# Minibinder variants against a DUF1364 protein

The target is a DUF1364 domain-containing protein from Pseudomonadota.

Target sequence: MTYRSEALRRAVASLPCVCCGRQGATQAAHANLACFGKGMGHKASDAAIMALCIACHAMLDQGKDMTKAERWDKQMEWIAKTSVALIEAGLLEVAN

Starting binder sequence: QNRIEVDFEIDFEEEESLEEVVEKLKEFIRRLLGKPISDAERIFLEAVLNDEELLEDAVSNIREYKMTARQAMYFLLASVKLSAKSFRIINQ

Here is the predicted structure of the unmutated complex.
Amino acid sequence: MTYRSEALRRAVASLPCVCCGRQGATQAAHANLACFGKGMGHKASDAAIMALCIACHAMLDQGKDMTKAERWDKQMEWIAKTSVALIEAGLLEVAN
Amino acid sequence: QNRIEVDFEIDFEEEESLEEVVEKLKEFIRRLLGKPISDAERIFLEAVLNDEELLEDAVSNIREYKMTARQAMYFLLASVKLSAKSFRIINQ
């Protein structure tokens, strides 16, 4: 079952870019990783989104300077950093 | 910049039971918790350590995608949000 949350996407869009730190232009960028539910015709889980500004998002999707392995590693890192930033900004809490 | 240093390996044998592999993952997490990590990172790693469903899911993914230790660490930090029962979005 693929998790979807508009509230989570909005919270992520309010953060600074986890790549460059720019504020005010952040997108909730979905990962292109099968381990988070990306498949033929399916977007990855909303829980696996990254706070990326428009420029960094385009670089990830279209940049010629990254190998496939580097894109995989960066997406993992940026999803994790987005999760940490959500906690630190008080937008996410652990539910018991 | 504030990156967790991962200088040890996580290695699952093909014939190990799910129970054995989960115990190896728990030990990996405990070693990460022993490092100088942020409060947010600690919250996430402890949440995974105490959730058998998350542990089993993580083992399956680490094994399937043959993750390095660093990749596994980032996956653990990223994956806690995959279960809505583990996190709640705070309204603004």
């Amino acid at each position: 079952m693929t998790y979807r949350s508009e509230a989570l996407r909005r919270a992520v869009a309010s953060l600074p870019c986890v790549c460059c730190g720019r504020q005010g232009a952040t997108q909730a960028a979905h990962a292109n990783l099968a381990c988070f539910g990306k498949g033929m015709g399916h977007k990855a889980s909303d829980a696996a989104i990254m706070a990326l500004c428009i420029a960094c998002h385009a670089m990830l999707d279209q940049g010629k300077d990254m190998t496939k392995a580097e894109r995989w590693d960066k997406q993992m890192e940026w999803i994790a950093k987005t999760s940490v930033a959500l906690i630190e900004a008080g937008l996410l809490e652990v539910a018991n | 910049q504030n990156r967790i240093e991962v200088d040890f390996e996580i290695d699952f044998e093909e014939e190990e039971s799910l129970e054995e592999v989960v115990e190896k993952l728990k030990e990996f997490i405990r070693r990460l918790l022993g490092k100088p990590i942020s409060d947010a990172e600690r919250i996430f790693l402890e949440a995974v350590l105490n959730d058998e469903e998350l542990l089993e899911d993580a083992v399956s993914n680490i094994r399937e995608y043959k993750m390095t230790a660093r990749q596994a660490m980032y996956f653990l930090l990223a994956s806690v949000k995959l279960s809505a029962k583990s996190f709640r979005i705070i309204n603004q």

All complexes here are computer models, and the outcomes drawn from them are predictions, not measurements.

## M67R/F87V

Q: The starting binder is the first baseline. How does it respond to M67R/F87V, in a loop and its strand?

A: The variant ranks far worse and cannot be placed reliably on the target. Binder M67 originally lies against target W72, and F87 against target L92, E93 and V94. Lost nonpolar packing may contribute, but the mutations' effects cannot be separated.

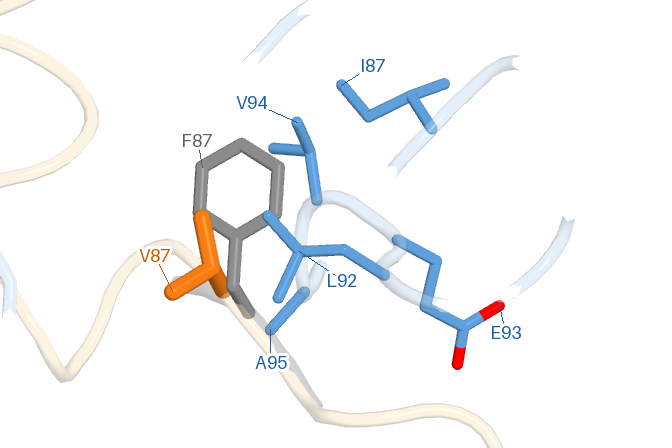
F87V, with the old side chain gray, the new one orange, and target residues including L92, E93 and V94 blue. Dashes in these pictures mark polar contacts in a single prediction; the text goes by what most predictions agree on, which may be fewer bonds.

## F87T

Q: What does F87T do alone?

A: The predicted effect is neutral. Threonine keeps the contact with target L92 but gives up E93 and V94, suggesting that the aromatic ring is dispensable here.

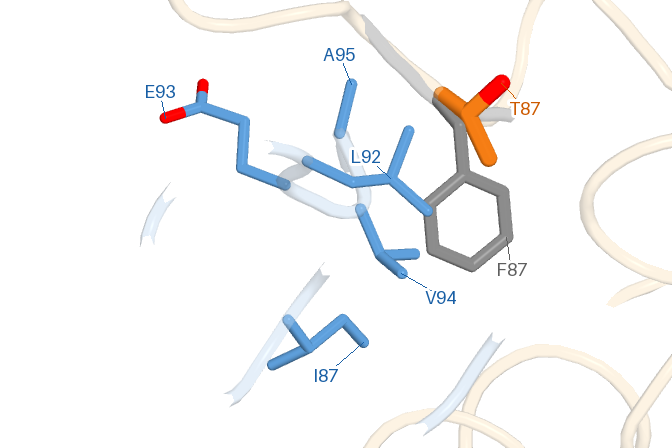
F87T beside target L92, E93 and V94.

## A40H/Q71L/F87R

Q: How does A40H/Q71L/F87R fare, spanning helix 2, helix 4 and the strand?

A: It is a far poorer predicted binder, with no dependable pose. Histidine may crowd target V84 and I87, where alanine fits. Leucine cannot reproduce Q71's hydrogen bond to target D73, and arginine brings charge to a largely nonpolar contact. Any of these could matter.

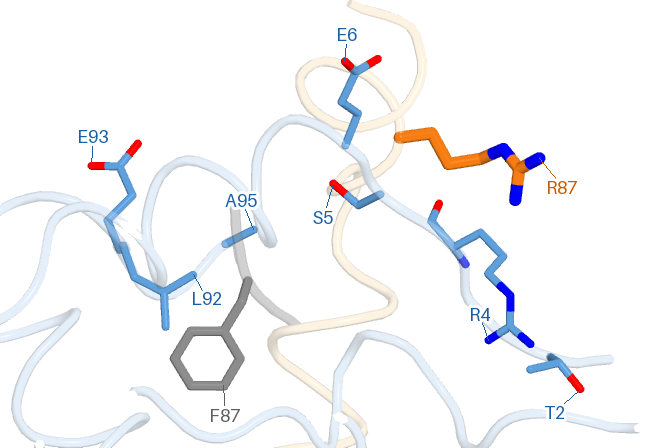
F87R, overlaid on the baseline pose, near target R4, E6, L92 and E93.

## F44D/Y74E

Q: What follows when F44D/Y74E makes two helical aromatics acidic?

A: The predicted effect is strongly negative, and the binder's placement becomes uncertain. Baseline F44 meets target S83, V84, I87 and L92, while Y74 covers target M76, E77 and A80. Burying aspartate in the first, mostly hydrophobic patch is probably costly, and glutamate may repel target E77.

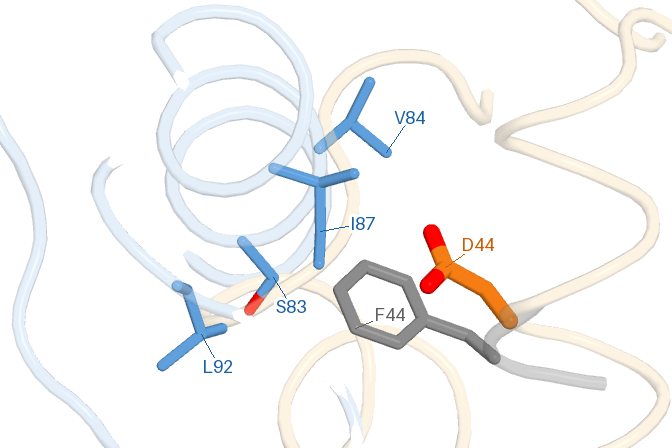
F44D, overlaid on the baseline pose, with target S83, V84, I87 and L92.

## A40Y/N61W/Q71H

Q: Where does A40Y/N61W/Q71H rank, with new rings in helices 2, 3 and 4?

A: It ranks far worse, and no trustworthy complex emerges. Tyrosine may be too large beside target V84 and I87. However, tryptophan also replaces a residue that grazes target C35, and histidine may disturb contacts with target W72 and D73, so the cause is unresolved.

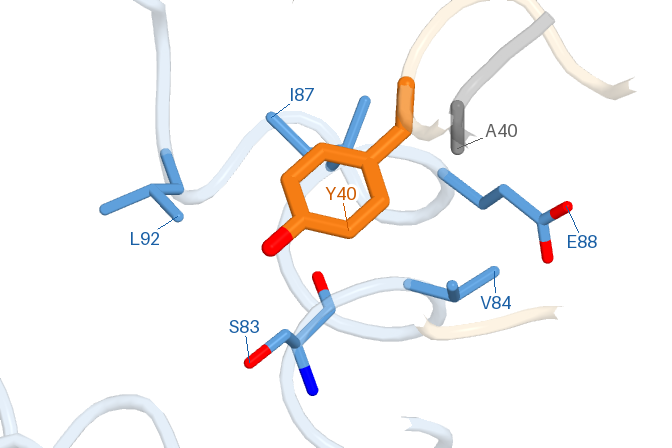
A40Y, overlaid on the baseline pose, near target V84, I87 and E88.

## L77E/F87L

Q: What is the effect of L77E/F87L, in helix 4 and the strand?

A: The result is a much poorer predicted binder whose pose is unreliable. Baseline L77 rests on target A80, which offers a charge no partner. Since position 87 tolerates threonine, glutamate is the likelier cause, though it is not tested alone.

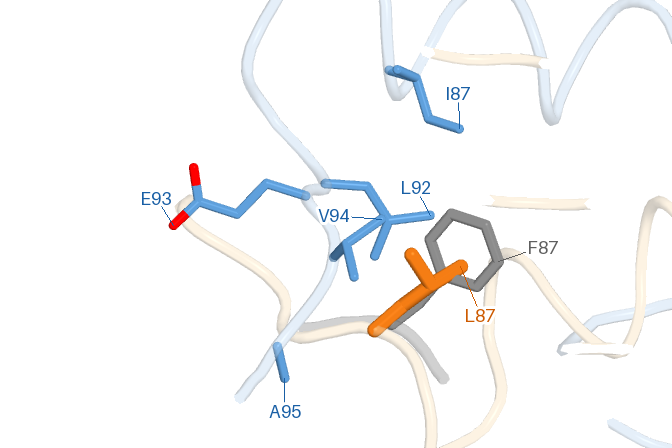
F87L with target L92, E93 and V94.

## V80P/I89V

Q: How does V80P/I89V, in helix 5 and the strand, compare?

A: It ranks better and becomes the baseline. Binder V80 has no consistent contact, whereas proline's compact nonpolar ring meets target F36 and A47. V89 retains target A7 and L8 but loses L92. Elsewhere, binder F44 leaves target V84, and binder K81 loses its hydrogen bonds to target A47 and S83. The proline packing may outweigh these losses, but neither mutation is isolated.

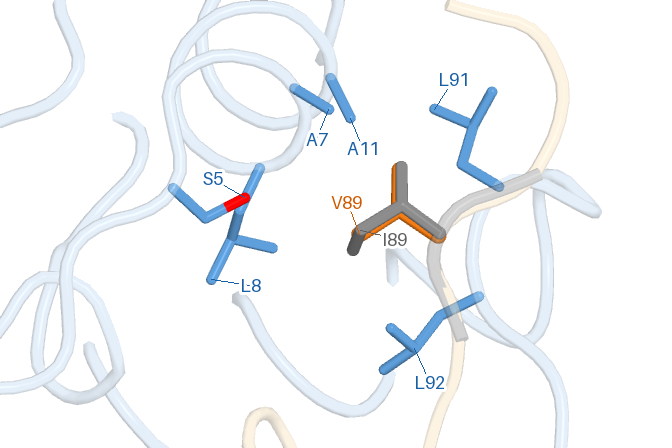
I89V among target A7, L8 and L92.

## S83K

Q: What happens with S83K in the binder's helix 5?

A: The predicted effect is strongly positive, and the mutation is carried forward. Serine has no lasting partner, but lysine lies along target A47 and L92 and hydrogen-bonds to target S83 and the A47 backbone. Its length and terminal amine apparently recover the bonds binder K81 once made. Binder P80 also gains target A48, while F44 loses target L92.

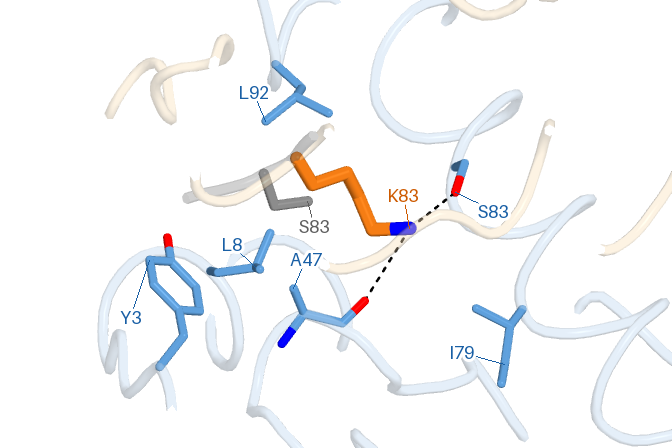
Binder S83K with target A47, S83 and L92.

## R3D/F44L/S86N

Q: How does R3D/F44L/S86N fare, altering the N-terminal loop and helices 2 and 5?

A: This is a better predicted binder and the next baseline. R3 has no stable contact at this stage, whereas D3 forms a salt bridge with target K81, despite nearby acidic E77. L44 stays hydrophobic and adds target V84 to S83 and I87. N86 preserves a backbone hydrogen bond to target A95, and binder Y65 loses target W72. The gain belongs to the mutations as a set.

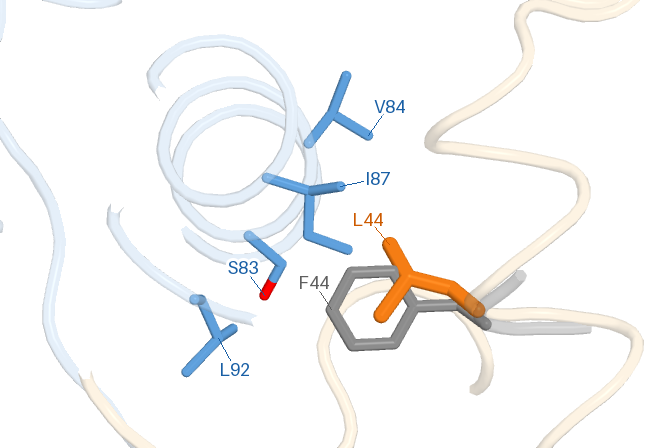
F44L against target S83, V84 and I87.

## K83V/N86M/R88D

Q: What does K83V/N86M/R88D do across helix 5 and the strand?

A: It ranks far worse. Valine still touches target A47 and L92 but lacks lysine's hydrogen bonds. D88 loses arginine's salt bridge and backbone pairing with target E93 and contacts target Y3 instead. M86 now pairs with target E93 rather than A95, suggesting that the strand slips out of register.

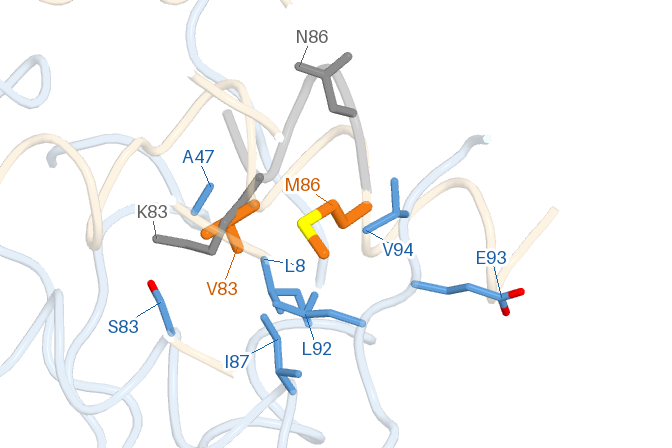
K83V/N86M with target A47, S83, L92 and E93.

## L18E/K83R/I90L

Q: What comes of L18E/K83R/I90L, in helix 1, helix 5 and the C-terminal loop?

A: The ranking is essentially unchanged, so the baseline stays. Arginine hydrogen-bonds to target S83 and the backbones of A47, I49 and I79, apparently filling lysine's role. L90 keeps the backbone bond to target L91, and position 18 has no regular target contact either way.

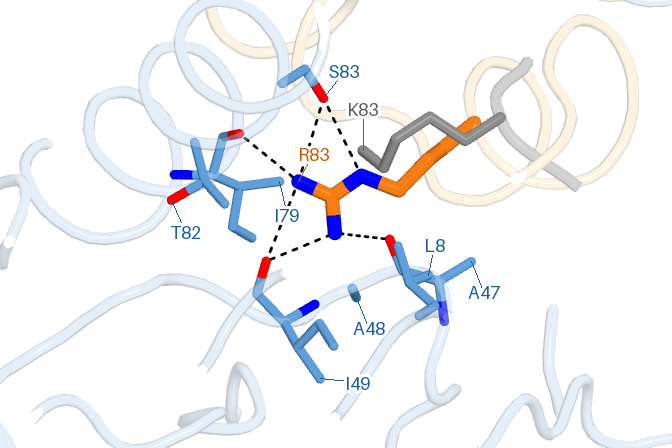
K83R amid target A47, I49, I79 and S83.

## V21N/V89I

Q: How does V21N/V89I rank, changing helix 1 and restoring the strand's isoleucine?

A: It ranks worse. Either residue at 89 touches target A7 and L8, and neither at 21 engages the target, so their contacts do not explain the drop. Elsewhere, hydrogen bonds from binder Y65 to target C35 and binder L77 to target S83 disappear, perhaps because the helices shift.

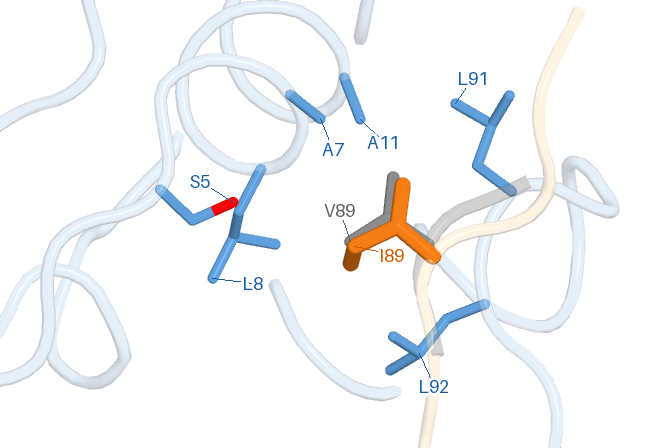
V89I beside target A7 and L8.

## Y65F

Q: What happens when Y65F removes a hydroxyl from helix 3?

A: It is a comparable predicted binder and is not kept. Phenylalanine loses the hydrogen bond to target C35's backbone but nestles against A34 and C35, so that bond seems optional.

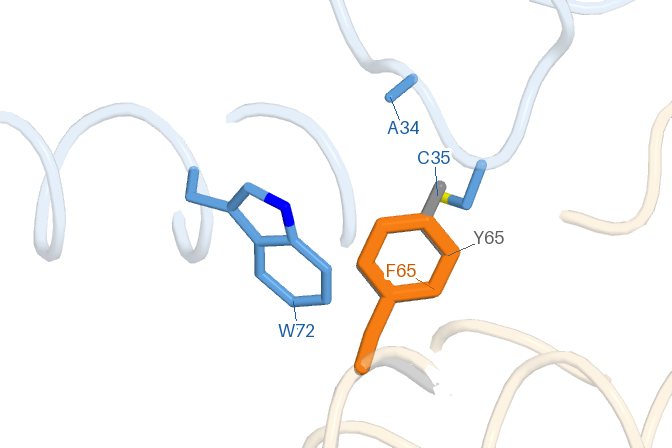
Y65F near target A34, C35 and W72.

## Y74D/Q92N

Q: How does Y74D/Q92N compare, in helix 4 and at the C-terminus?

A: The predicted effect is negligible, and the baseline stands. Aspartate retains target M76 but loses E77 and A80, while N92 sheds faint contacts with target A11 and L91. Binder D3's salt bridge also goes. Tolerance of an acid here hints that F44D drives the F44D/Y74E result, although the baselines differ.

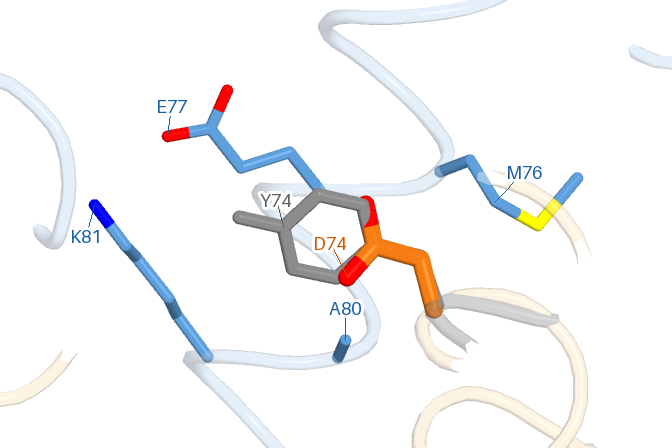
Y74D with target M76, E77 and A80.

## A84P/F87I

Q: What does A84P/F87I do in helix 5 and the strand?

A: The predicted effect is negative. Proline keeps alanine's contact with target Y3, but isoleucine retains only target L92, losing I87, E93 and V94. The hydrogen bonds from binder Y65 and L77 also vanish. Because F87T is neutral on an earlier baseline, backbone strain from proline is a plausible but unproven cause.

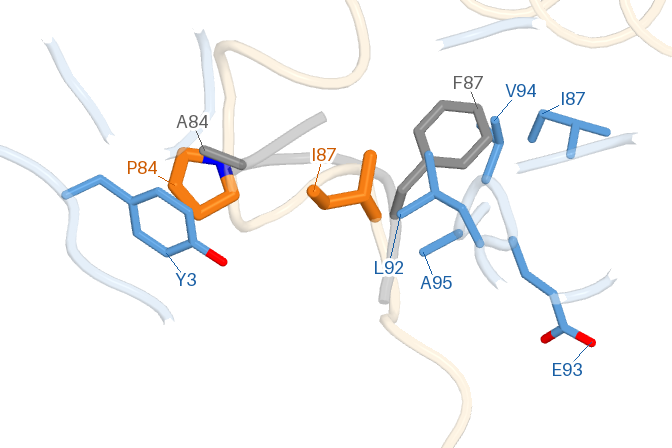
A84P/F87I with target Y3, L92, E93 and V94.

## Y74N/F75Y

Q: Where does Y74N/F75Y, in helix 4, rank?

A: It ranks about level and is not adopted. N74 still meets target M76, E77 and A80, and Y75 keeps a ring against target F36 and M76. Preserved packing may explain the tie, despite the loss of binder D3's salt bridge.

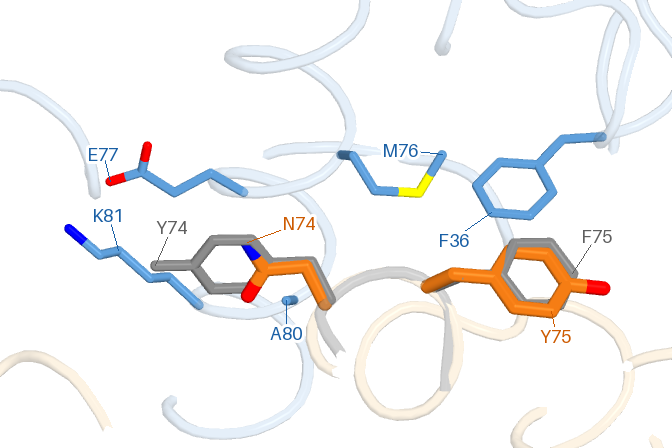
Y74N/F75Y beside target F36, M76, E77 and A80.

## R3D/F44L/V80P/S83K/S86N/I89V

The best design overall carries these mutations and is a far better predicted binder than the start.

Final sequence: QNDIEVDFEIDFEEEESLEEVVEKLKEFIRRLLGKPISDAERILLEAVLNDEELLEDAVSNIREYKMTARQAMYFLLASPKLKAKNFRVINQ

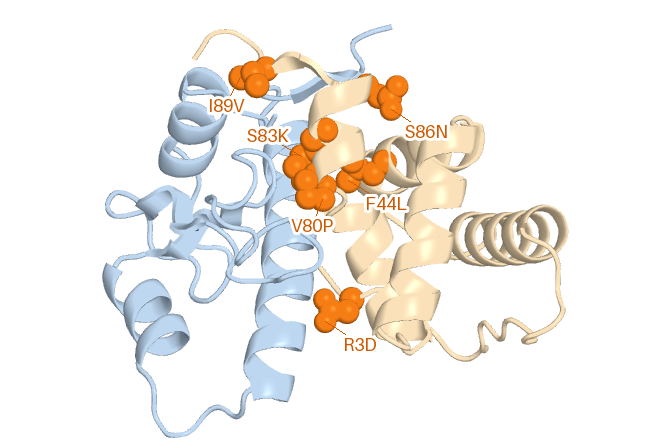
The final complex, with the target pale blue, the binder pale orange, and side chains that differ from the start as orange spheres.

## What this target wants

The predictions most clearly favor a long, positively charged hydrogen-bond donor at binder position 83, reaching target S83 and the A47 backbone. Lysine gives a large gain alone, and arginine appears to substitute.

Evidence from combined mutations favors nonpolar packing: small A40 and hydrophobic L44 against target V84 and I87, L77 against target A80, P80 against target F36 and A47, and V89 against target A7 and L8. It also supports keeping the strand's backbone pairing, with binder R88 opposite target E93. Binder positions 65 and 74 accept some variation, as does 87 in the starting design.

The modeled outcomes argue against bulk at binder position 40, acids at 44, 77 or 88, valine at 83 and proline at 84, although each is tested only alongside other mutations.